Biochemist: Which surface does this antibody Fv cover on the CDGSH iron-sulfur domain-containing protein from Adhaeribacter? Here are the sequences.

Target: MAKTKLTVNNNGSLRIEGEFEIVDAQGNVYGLGGRELVSICRCGLSKNKPFCDGSHKGHFEHNAVAFDLPERKA

Starting Fv: VH: QVQLQESGPELVKPGASVKISCKASGYTFTFYAMSWVKQSNGKSLEWIGIIAAGNSITNYNQKFKGKATLTVDQASSTAYMQLNSLTSEDSAVYYCVREDFLDPYQHYWGQGTTLTVSS VL: DIVLTQSPSSIYASLGERVTLTCKASQDVNKNVNWFQQKPGKSPKTLIYRASSLADGVPSRFSGGGSGQDYSLTISSLEFEDIGIYYCLQDYSVPDTFGGGTRLEIK

Structure prediction before any mutation:
């Protein structure tokens, strides 16, 4: 029911806001420190993956323009 | 609470170098980044660069490449900016600024370090 | 570099008036605009981040808005303590850049 919004920022992170959990591959939940909005690294440089720590700044370029994925087969 | 304590004012001669410190407290230093800002003539603000405290990755305004070097000491939660080959144009107030890339994206400013370069 | 043009350069207004400051970017900055207040002899203090979010401890008479290239800061009812210089900053594209500032004074 909760609508979660993910925003792909140009040259930067993936911002998540709304109701969500972030889990590792074993299903353990990352603690969010009471945050309802977090930024996820897209640059691969953060020391605190999956979370953004500013390492992307000046080291990551992307002009994010939304597009449609191919239709799923069914 | 977030606190940034910069080193005291500096009076230096042209050609010298100076290293300004910014001691951070009230937060987990390695989860954030520190930027530095120059304020000239009490008005003009210029971004110098940024360092991610967790991995020391930096990015510099092209204008300040070769002039400024940013480092951190994680053990003491302290950020440093070294300014080289000083001229009178480097006389300014320098601020450290903690940047939060998680939430909220707000800036916390140090008290400023006045640098005077005179012959 | 993205240029931020602040206007007006100075405002003289009466206590209790509504005051609006503007910040125009030379290109779309996708709401990555911050507003700071600097009182005489003090370091800047964050007022607004991400164009419209109010920083902790900032009075509710301050608000921010805008999108694309056009951003504004509004003080709904001017108080004596609001005297100072107001700066906008874009942190969308490196290098980060500041506007030239708007000086706010009371008549």
């Amino acid at each position: 029911m909760a609508k979660t919004k993910l925003t792909v920022n140009n040259n930067g992170s993936l911002r998540i806001e709304g109701e969500f959990e972030i889990v590792d591959a074993q299903g353990n939940v990352y603690g969010l420190g009471g945050r309802e909005l977090v930024s996820i690294c897209r640059c691969g440089l953060s020391k605190n993956k999956p979370f953004c720590d500013g390492s992307h700044k000046g080291h990551f370029e992307h002009n994010a323009v939304a597009f449609d994925l191919p239709e799923r087969k069914a | 609470q977030v606190q940034l304590q910069e080193s005291g004012p500096e009076l230096v001669k042209p050609g010298a170098s100076v290293k300004i410190s910014c001691k951070a407290s009230g937060y987990t230093f390695t989860f954030y980044a520190m930027s530095w800002v120059k304020q000239s003539n009490g008005k003009s603000l210029e971004w110098i660069g940024i360092i991610a405290a967790g991995n020391s990755i930096t990015n510099y305004n092209q204008k300040f490449k070769g002039k400024a070097t940013l480092t951190v000491d994680q053990a003491s939660s302290t950020a440093y900016m070294q300014l080289n080959s000083l001229t009178s144009e480097d006389s300014a107030v320098y601020y450290c600024v903690r940047e939060d890339f998680l939430d909220p994206y707000q800036h916390y400013w140090g008290q400023g370090t006045t640098l005077t370069v005179s012959s | 570099d993205i240029v931020l043009t602040q206007s007006p350069s100075s405002i003289y207004a009466s206590l209790g008036e509504r005051v609006t400051l503007t910040c125009k970017a030379s290109q779309d900055v996708n709401k990555n605009v911050n507003w700071f207040q600097q009182k005489p002899g003090k370091s800047p203090k964050t007022l607004i981040y991400r164009a419209s979010s109010l920083a902790d401890g900032v009075p509710s008479r301050f608000s921010g808005g805008g999108s694309g290239q056009d951003y504004s800061l509004t003080i709904s009812s001017l108080e004596f303590e609001d005297i100072g210089i107001y700066y906008c900053l874009q942190d969308y594209s490196v290098p980060d850049t500041f506007g030239g500032g708007t000086r706010l004074e009371i008549k």

Structural biologist: Mostly the target's loop from L45 to H59, plus R35, loop residues N10 and N11, and strand residues including R15, L37 and S39. Numbering runs sequentially along each chain, without an antibody scheme. Every structure and outcome here is computed, and none is confirmed by experiment.

Biochemist: Does heavy-chain F101H cost us anything in binding?

Structural biologist: No, predicted binding holds. In CDR-H3, phenylalanine lies against target C52, D53, G54, H56 and K57, and its backbone hydrogen-bonds to S39. Histidine keeps only G54 and H56, but heavy-chain L102 gains a backbone bond to target S39, which may compensate. The start remains the running best.

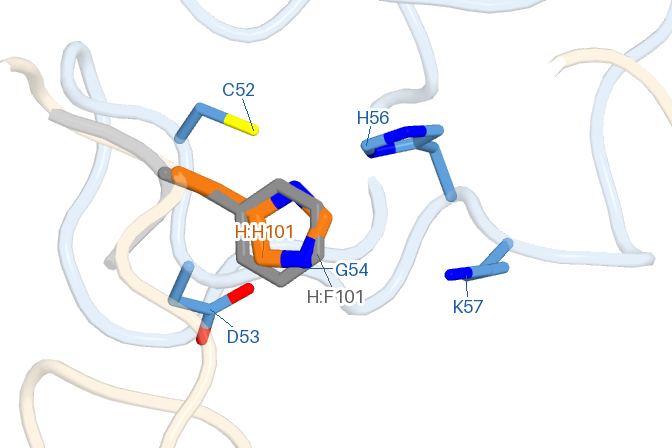
Heavy-chain F101H, with the old side chain gray, the new one orange, and target C52, D53, G54, H56 and K57 blue. In every panel, a dashed line is a polar contact in that particular model; a bond that most other predictions lack is treated as absent in the text.

Biochemist: True or false: heavy-chain F31L with Y32W would favor binding.

Structural biologist: False; the pair is predicted to disfavor it, and is dropped. In CDR-H1, F31 rests on target N48 and Y32 hydrogen-bonds to target R35. The variant cannot be placed reliably, so its contacts are unknown, and neither mutation can be blamed alone.

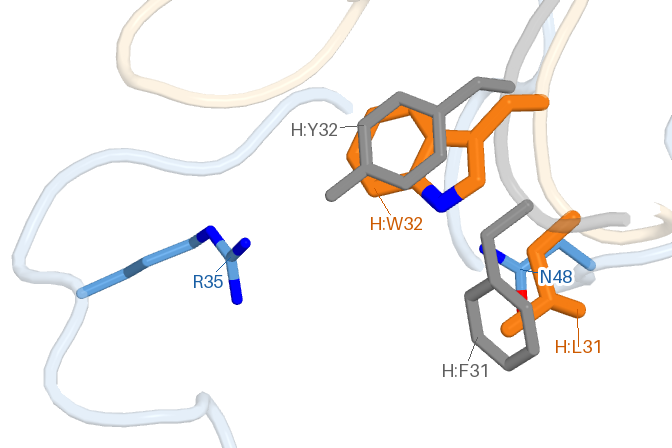
Heavy-chain F31L and Y32W with target R35 and N48.

Biochemist: Quick check on heavy-chain A33S: gain, loss, or wash?

Structural biologist: A predicted wash. This CDR-H1 alanine grazes target D53, whereas serine hydrogen-bonds to its backbone. The bond may only repay the cost of taking the hydroxyl out of water. Alanine stays.

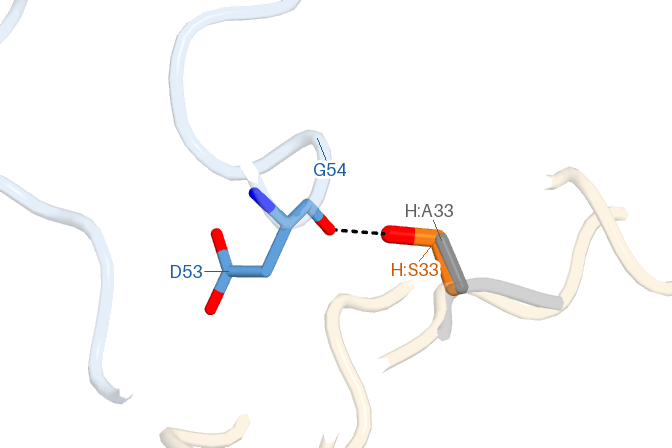
Heavy-chain A33S with target D53 and G54.

Biochemist: Does light-chain D91Q weaken binding?

Structural biologist: No, modelled binding looks unaffected. Both side chains only brush target K57 from CDR-L3, so this charge seems to contribute little. The running best is unchanged.

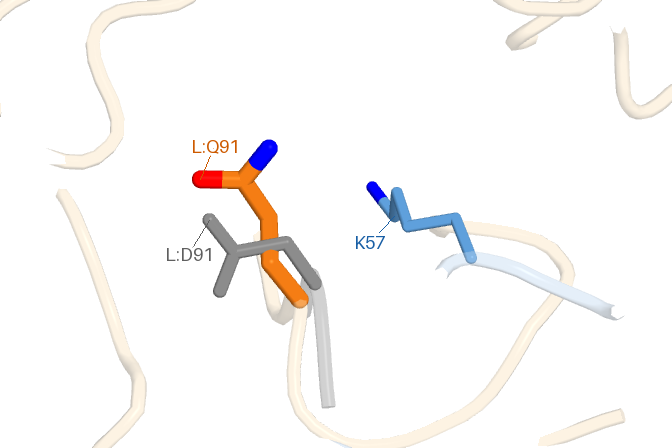
Light-chain D91Q with target K57.

Biochemist: Would heavy-chain P104Q tighten or loosen the grip?

Structural biologist: Tighten it, by prediction, making this the running best. Neither residue contacts the target steadily, but the CDR-H3 neighbors change. L102 gains a backbone-to-backbone hydrogen bond with target S39, and D103 gains packing and a salt bridge with target R35, while E99 loses its bridge to target K57. Removing proline's constraint may let the loop settle against the strand.

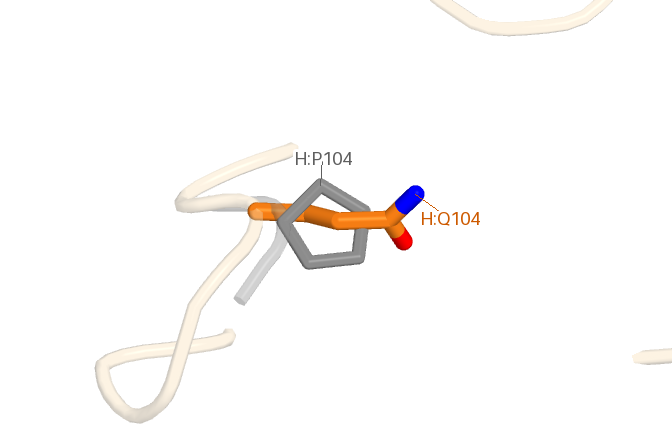
Heavy-chain P104Q, with no target residue near enough to draw.

Biochemist: With that carried forward, does heavy-chain G54L cost us anything?

Structural biologist: Yes, the predicted loss is large, so glycine stays. It scarcely reaches target K47, whereas leucine packs there, and the bridge from heavy-chain E99 to target K57 returns. Those added contacts don't explain the loss. Perhaps CDR-H2 needs a backbone shape that glycine adopts most easily.

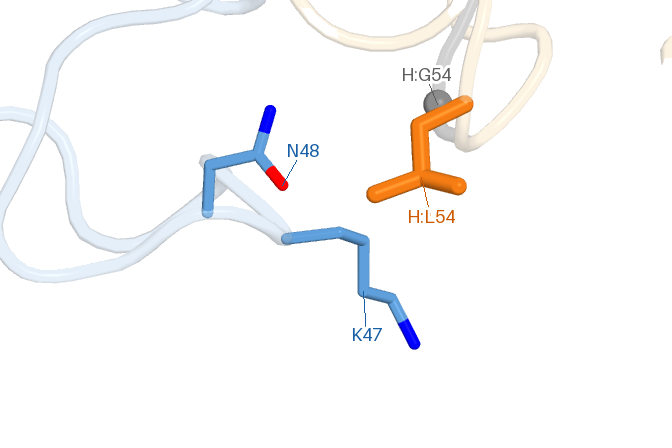
Heavy-chain G54L with target K47 and N48.

Biochemist: True or false: heavy-chain G54E with light-chain Y92D would improve on the running best.

Structural biologist: False; computed binding weakens, and neither is kept. The glutamate lies against target K47 without a salt bridge, and heavy-chain E99 again pairs with target K57. In CDR-L3, tyrosine's packing and hydrogen bond with target N10 give way to aspartate's glancing contact with N10 and N11. Losing glycine may hurt again, but this variant doesn't separate the mutations.

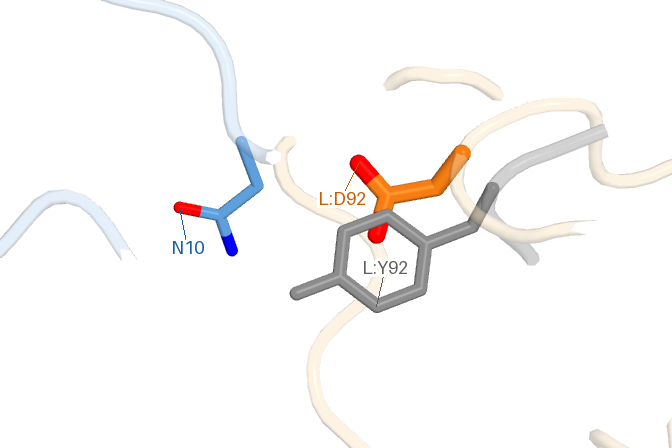
Light-chain Y92D with target N10.

Biochemist: Heavy-chain F31W: gain, loss, or wash?

Structural biologist: A wash in the prediction. Tryptophan keeps phenylalanine's contact with target N48 and also reaches F51. There seems to be room for a larger ring but little reward, so phenylalanine stays.

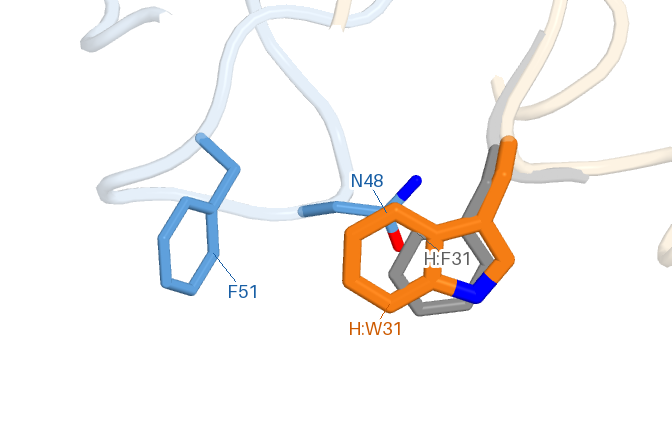
Heavy-chain F31W with target N48 and F51.

Biochemist: Does light-chain R50I weaken binding?

Structural biologist: No, it is expected to stay about level. This CDR-L2 arginine sits near target R15, another positive charge. Isoleucine removes that pairing but finds no lasting contact of its own. Water may already screen the repulsion. Arginine is retained.

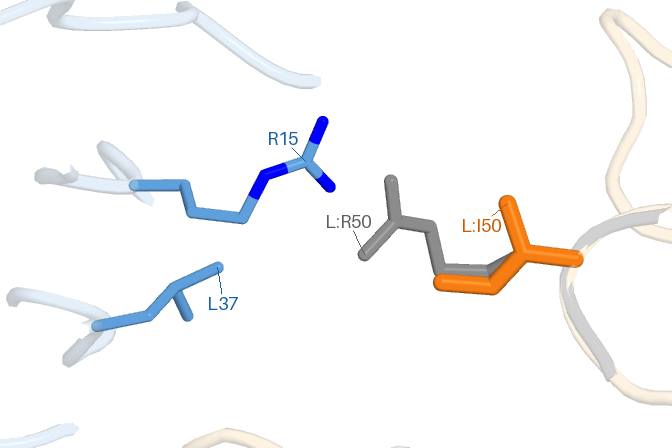
Light-chain R50I with target R15 and L37.

Biochemist: Would heavy-chain A33S tighten or loosen the grip now that P104Q is present?

Structural biologist: Likely neither, the prediction says. Serine again turns a faint contact with target D53 into a hydrogen bond to its backbone, and again isn't adopted.

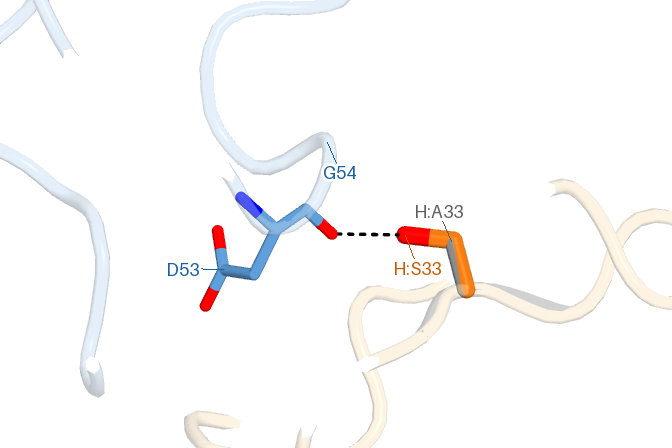
Heavy-chain A33S beside target D53 and G54.

Biochemist: Does light-chain N30Q cost us any binding?

Structural biologist: No cost is predicted, and no gain. Both amides merely skim target N10 from CDR-L1, so the extra length finds nothing new. Asparagine stays.

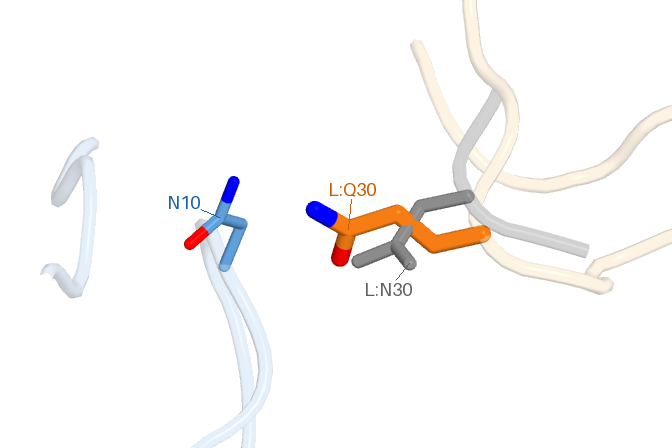
Light-chain N30Q with target N10.

Biochemist: True or false: relative to the running best, heavy-chain N55S would favor binding.

Structural biologist: True, as modelled, and it joins P104Q in the running best. In CDR-H2, serine keeps asparagine's packing against target K47 and hydrogen bond to target S55, but gives up the bond to target L45's backbone. The contacts alone don't explain the gain; a shorter polar side chain may fit with less strain.

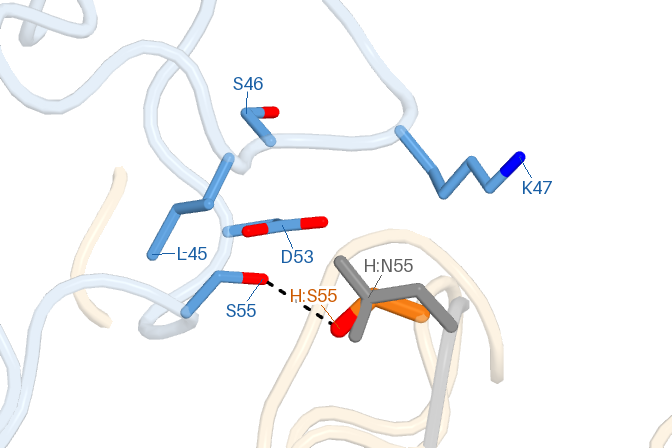
Heavy-chain N55S with target L45, K47 and S55.

Biochemist: Heavy-chain F101H on this background: gain, loss, or wash?

Structural biologist: Another computed wash. Histidine keeps target G54 and H56, losing the packing with D53 and K57 and the backbone bond to S39. In possible compensation, heavy-chain E99 regains its bridge to target K57, and light-chain V94 meets target G58. Phenylalanine remains.

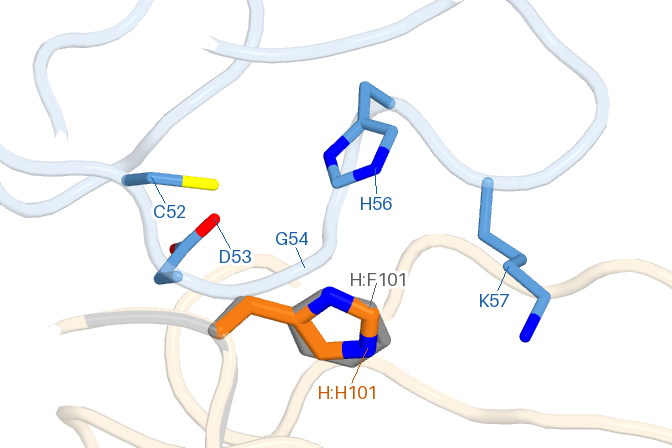
Heavy-chain F101H with target C52, D53, G54, H56 and K57.

Biochemist: Does heavy-chain T30I weaken binding?

Structural biologist: No, predicted binding is much the same. Either residue hydrogen-bonds to target N48 through the CDR-H1 backbone, which probably makes the side chain less important. Threonine stays.

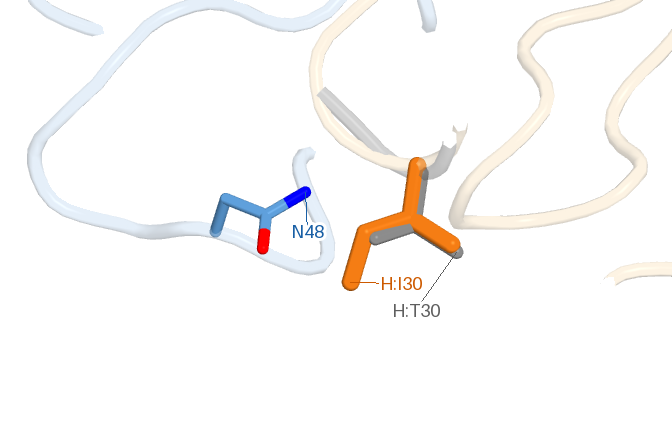
Heavy-chain T30I with target N48.

Biochemist: Would heavy-chain N59T with light-chain Y92E tighten or loosen the grip?

Structural biologist: Tighten it, according to the prediction, and both are kept. The CDR-H2 asparagine lies against target K57 and G58 and hydrogen-bonds to G58's backbone. Threonine still touches G58, but bonds to K57's backbone and to target H59. The light-chain glutamate loses tyrosine's packing and hydrogen bond with target N10, only grazing N10 and N11. Threonine's new bonds are a plausible cause, but neither mutation is tested alone.

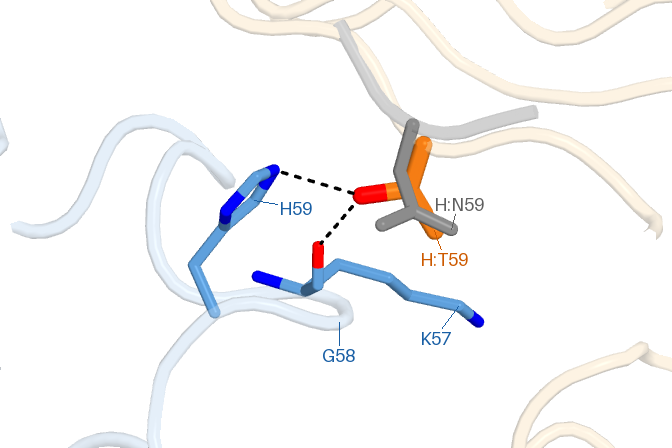
Heavy-chain N59T with target K57, G58 and H59.

Biochemist: Which design comes out best overall?

Structural biologist: The one carrying heavy-chain N55S, N59T and P104Q with light-chain Y92E. It is predicted to bind far better than the start, and its interface is modelled with confidence.

Its sequence is: VH: QVQLQESGPELVKPGASVKISCKASGYTFTFYAMSWVKQSNGKSLEWIGIIAAGSSITTYNQKFKGKATLTVDQASSTAYMQLNSLTSEDSAVYYCVREDFLDQYQHYWGQGTTLTVSS VL: DIVLTQSPSSIYASLGERVTLTCKASQDVNKNVNWFQQKPGKSPKTLIYRASSLADGVPSRFSGGGSGQDYSLTISSLEFEDIGIYYCLQDESVPDTFGGGTRLEIK

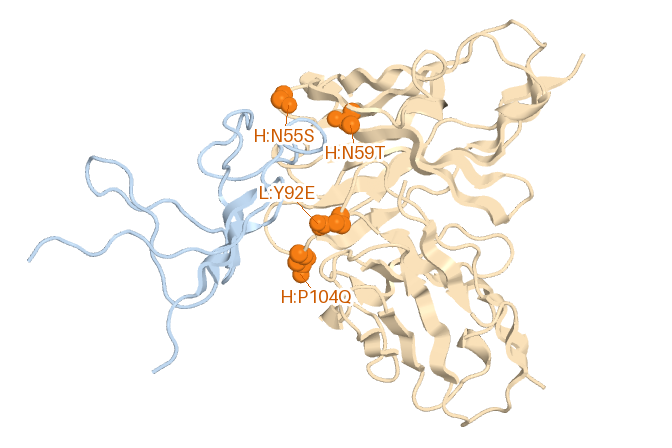
The whole final complex, with the target pale blue, the binder pale orange and side chains that differ from the start as orange spheres.

Biochemist: So what does this target want from a binder?

Structural biologist: The predictions favor a CDR-H3 fitted closely to target R35, L37 and S39. Heavy-chain F101, L102 and Y105 hydrogen-bond to S39, the acidic D103 pairs with R35, and the nonpolar L102 covers target R35 and F51. Either phenylalanine or histidine serves at heavy-chain 101, and glutamine is preferred to proline at 104. In CDR-H1, aromatic F31 and Y32 meet target N48 and R35.

Target K57 is held by nonpolar heavy-chain I50 and F101 and light-chain V94, with acidic light-chain D96 answering its charge. Nearby, heavy-chain I57 covers target L45 and H59. Most of these positions are never mutated, so their importance is inferred from contacts. Elsewhere in CDR-H2, the predictions favor small residues: glycine at 54, serine at 55 and, at least alongside light-chain E92, threonine at 59.

They argue against leucine, and possibly any large side chain, at heavy-chain 54, and against combining heavy-chain F31L with Y32W. An extra hydrogen bond, a larger ring or a removed like charge does not by itself promise better predicted binding here.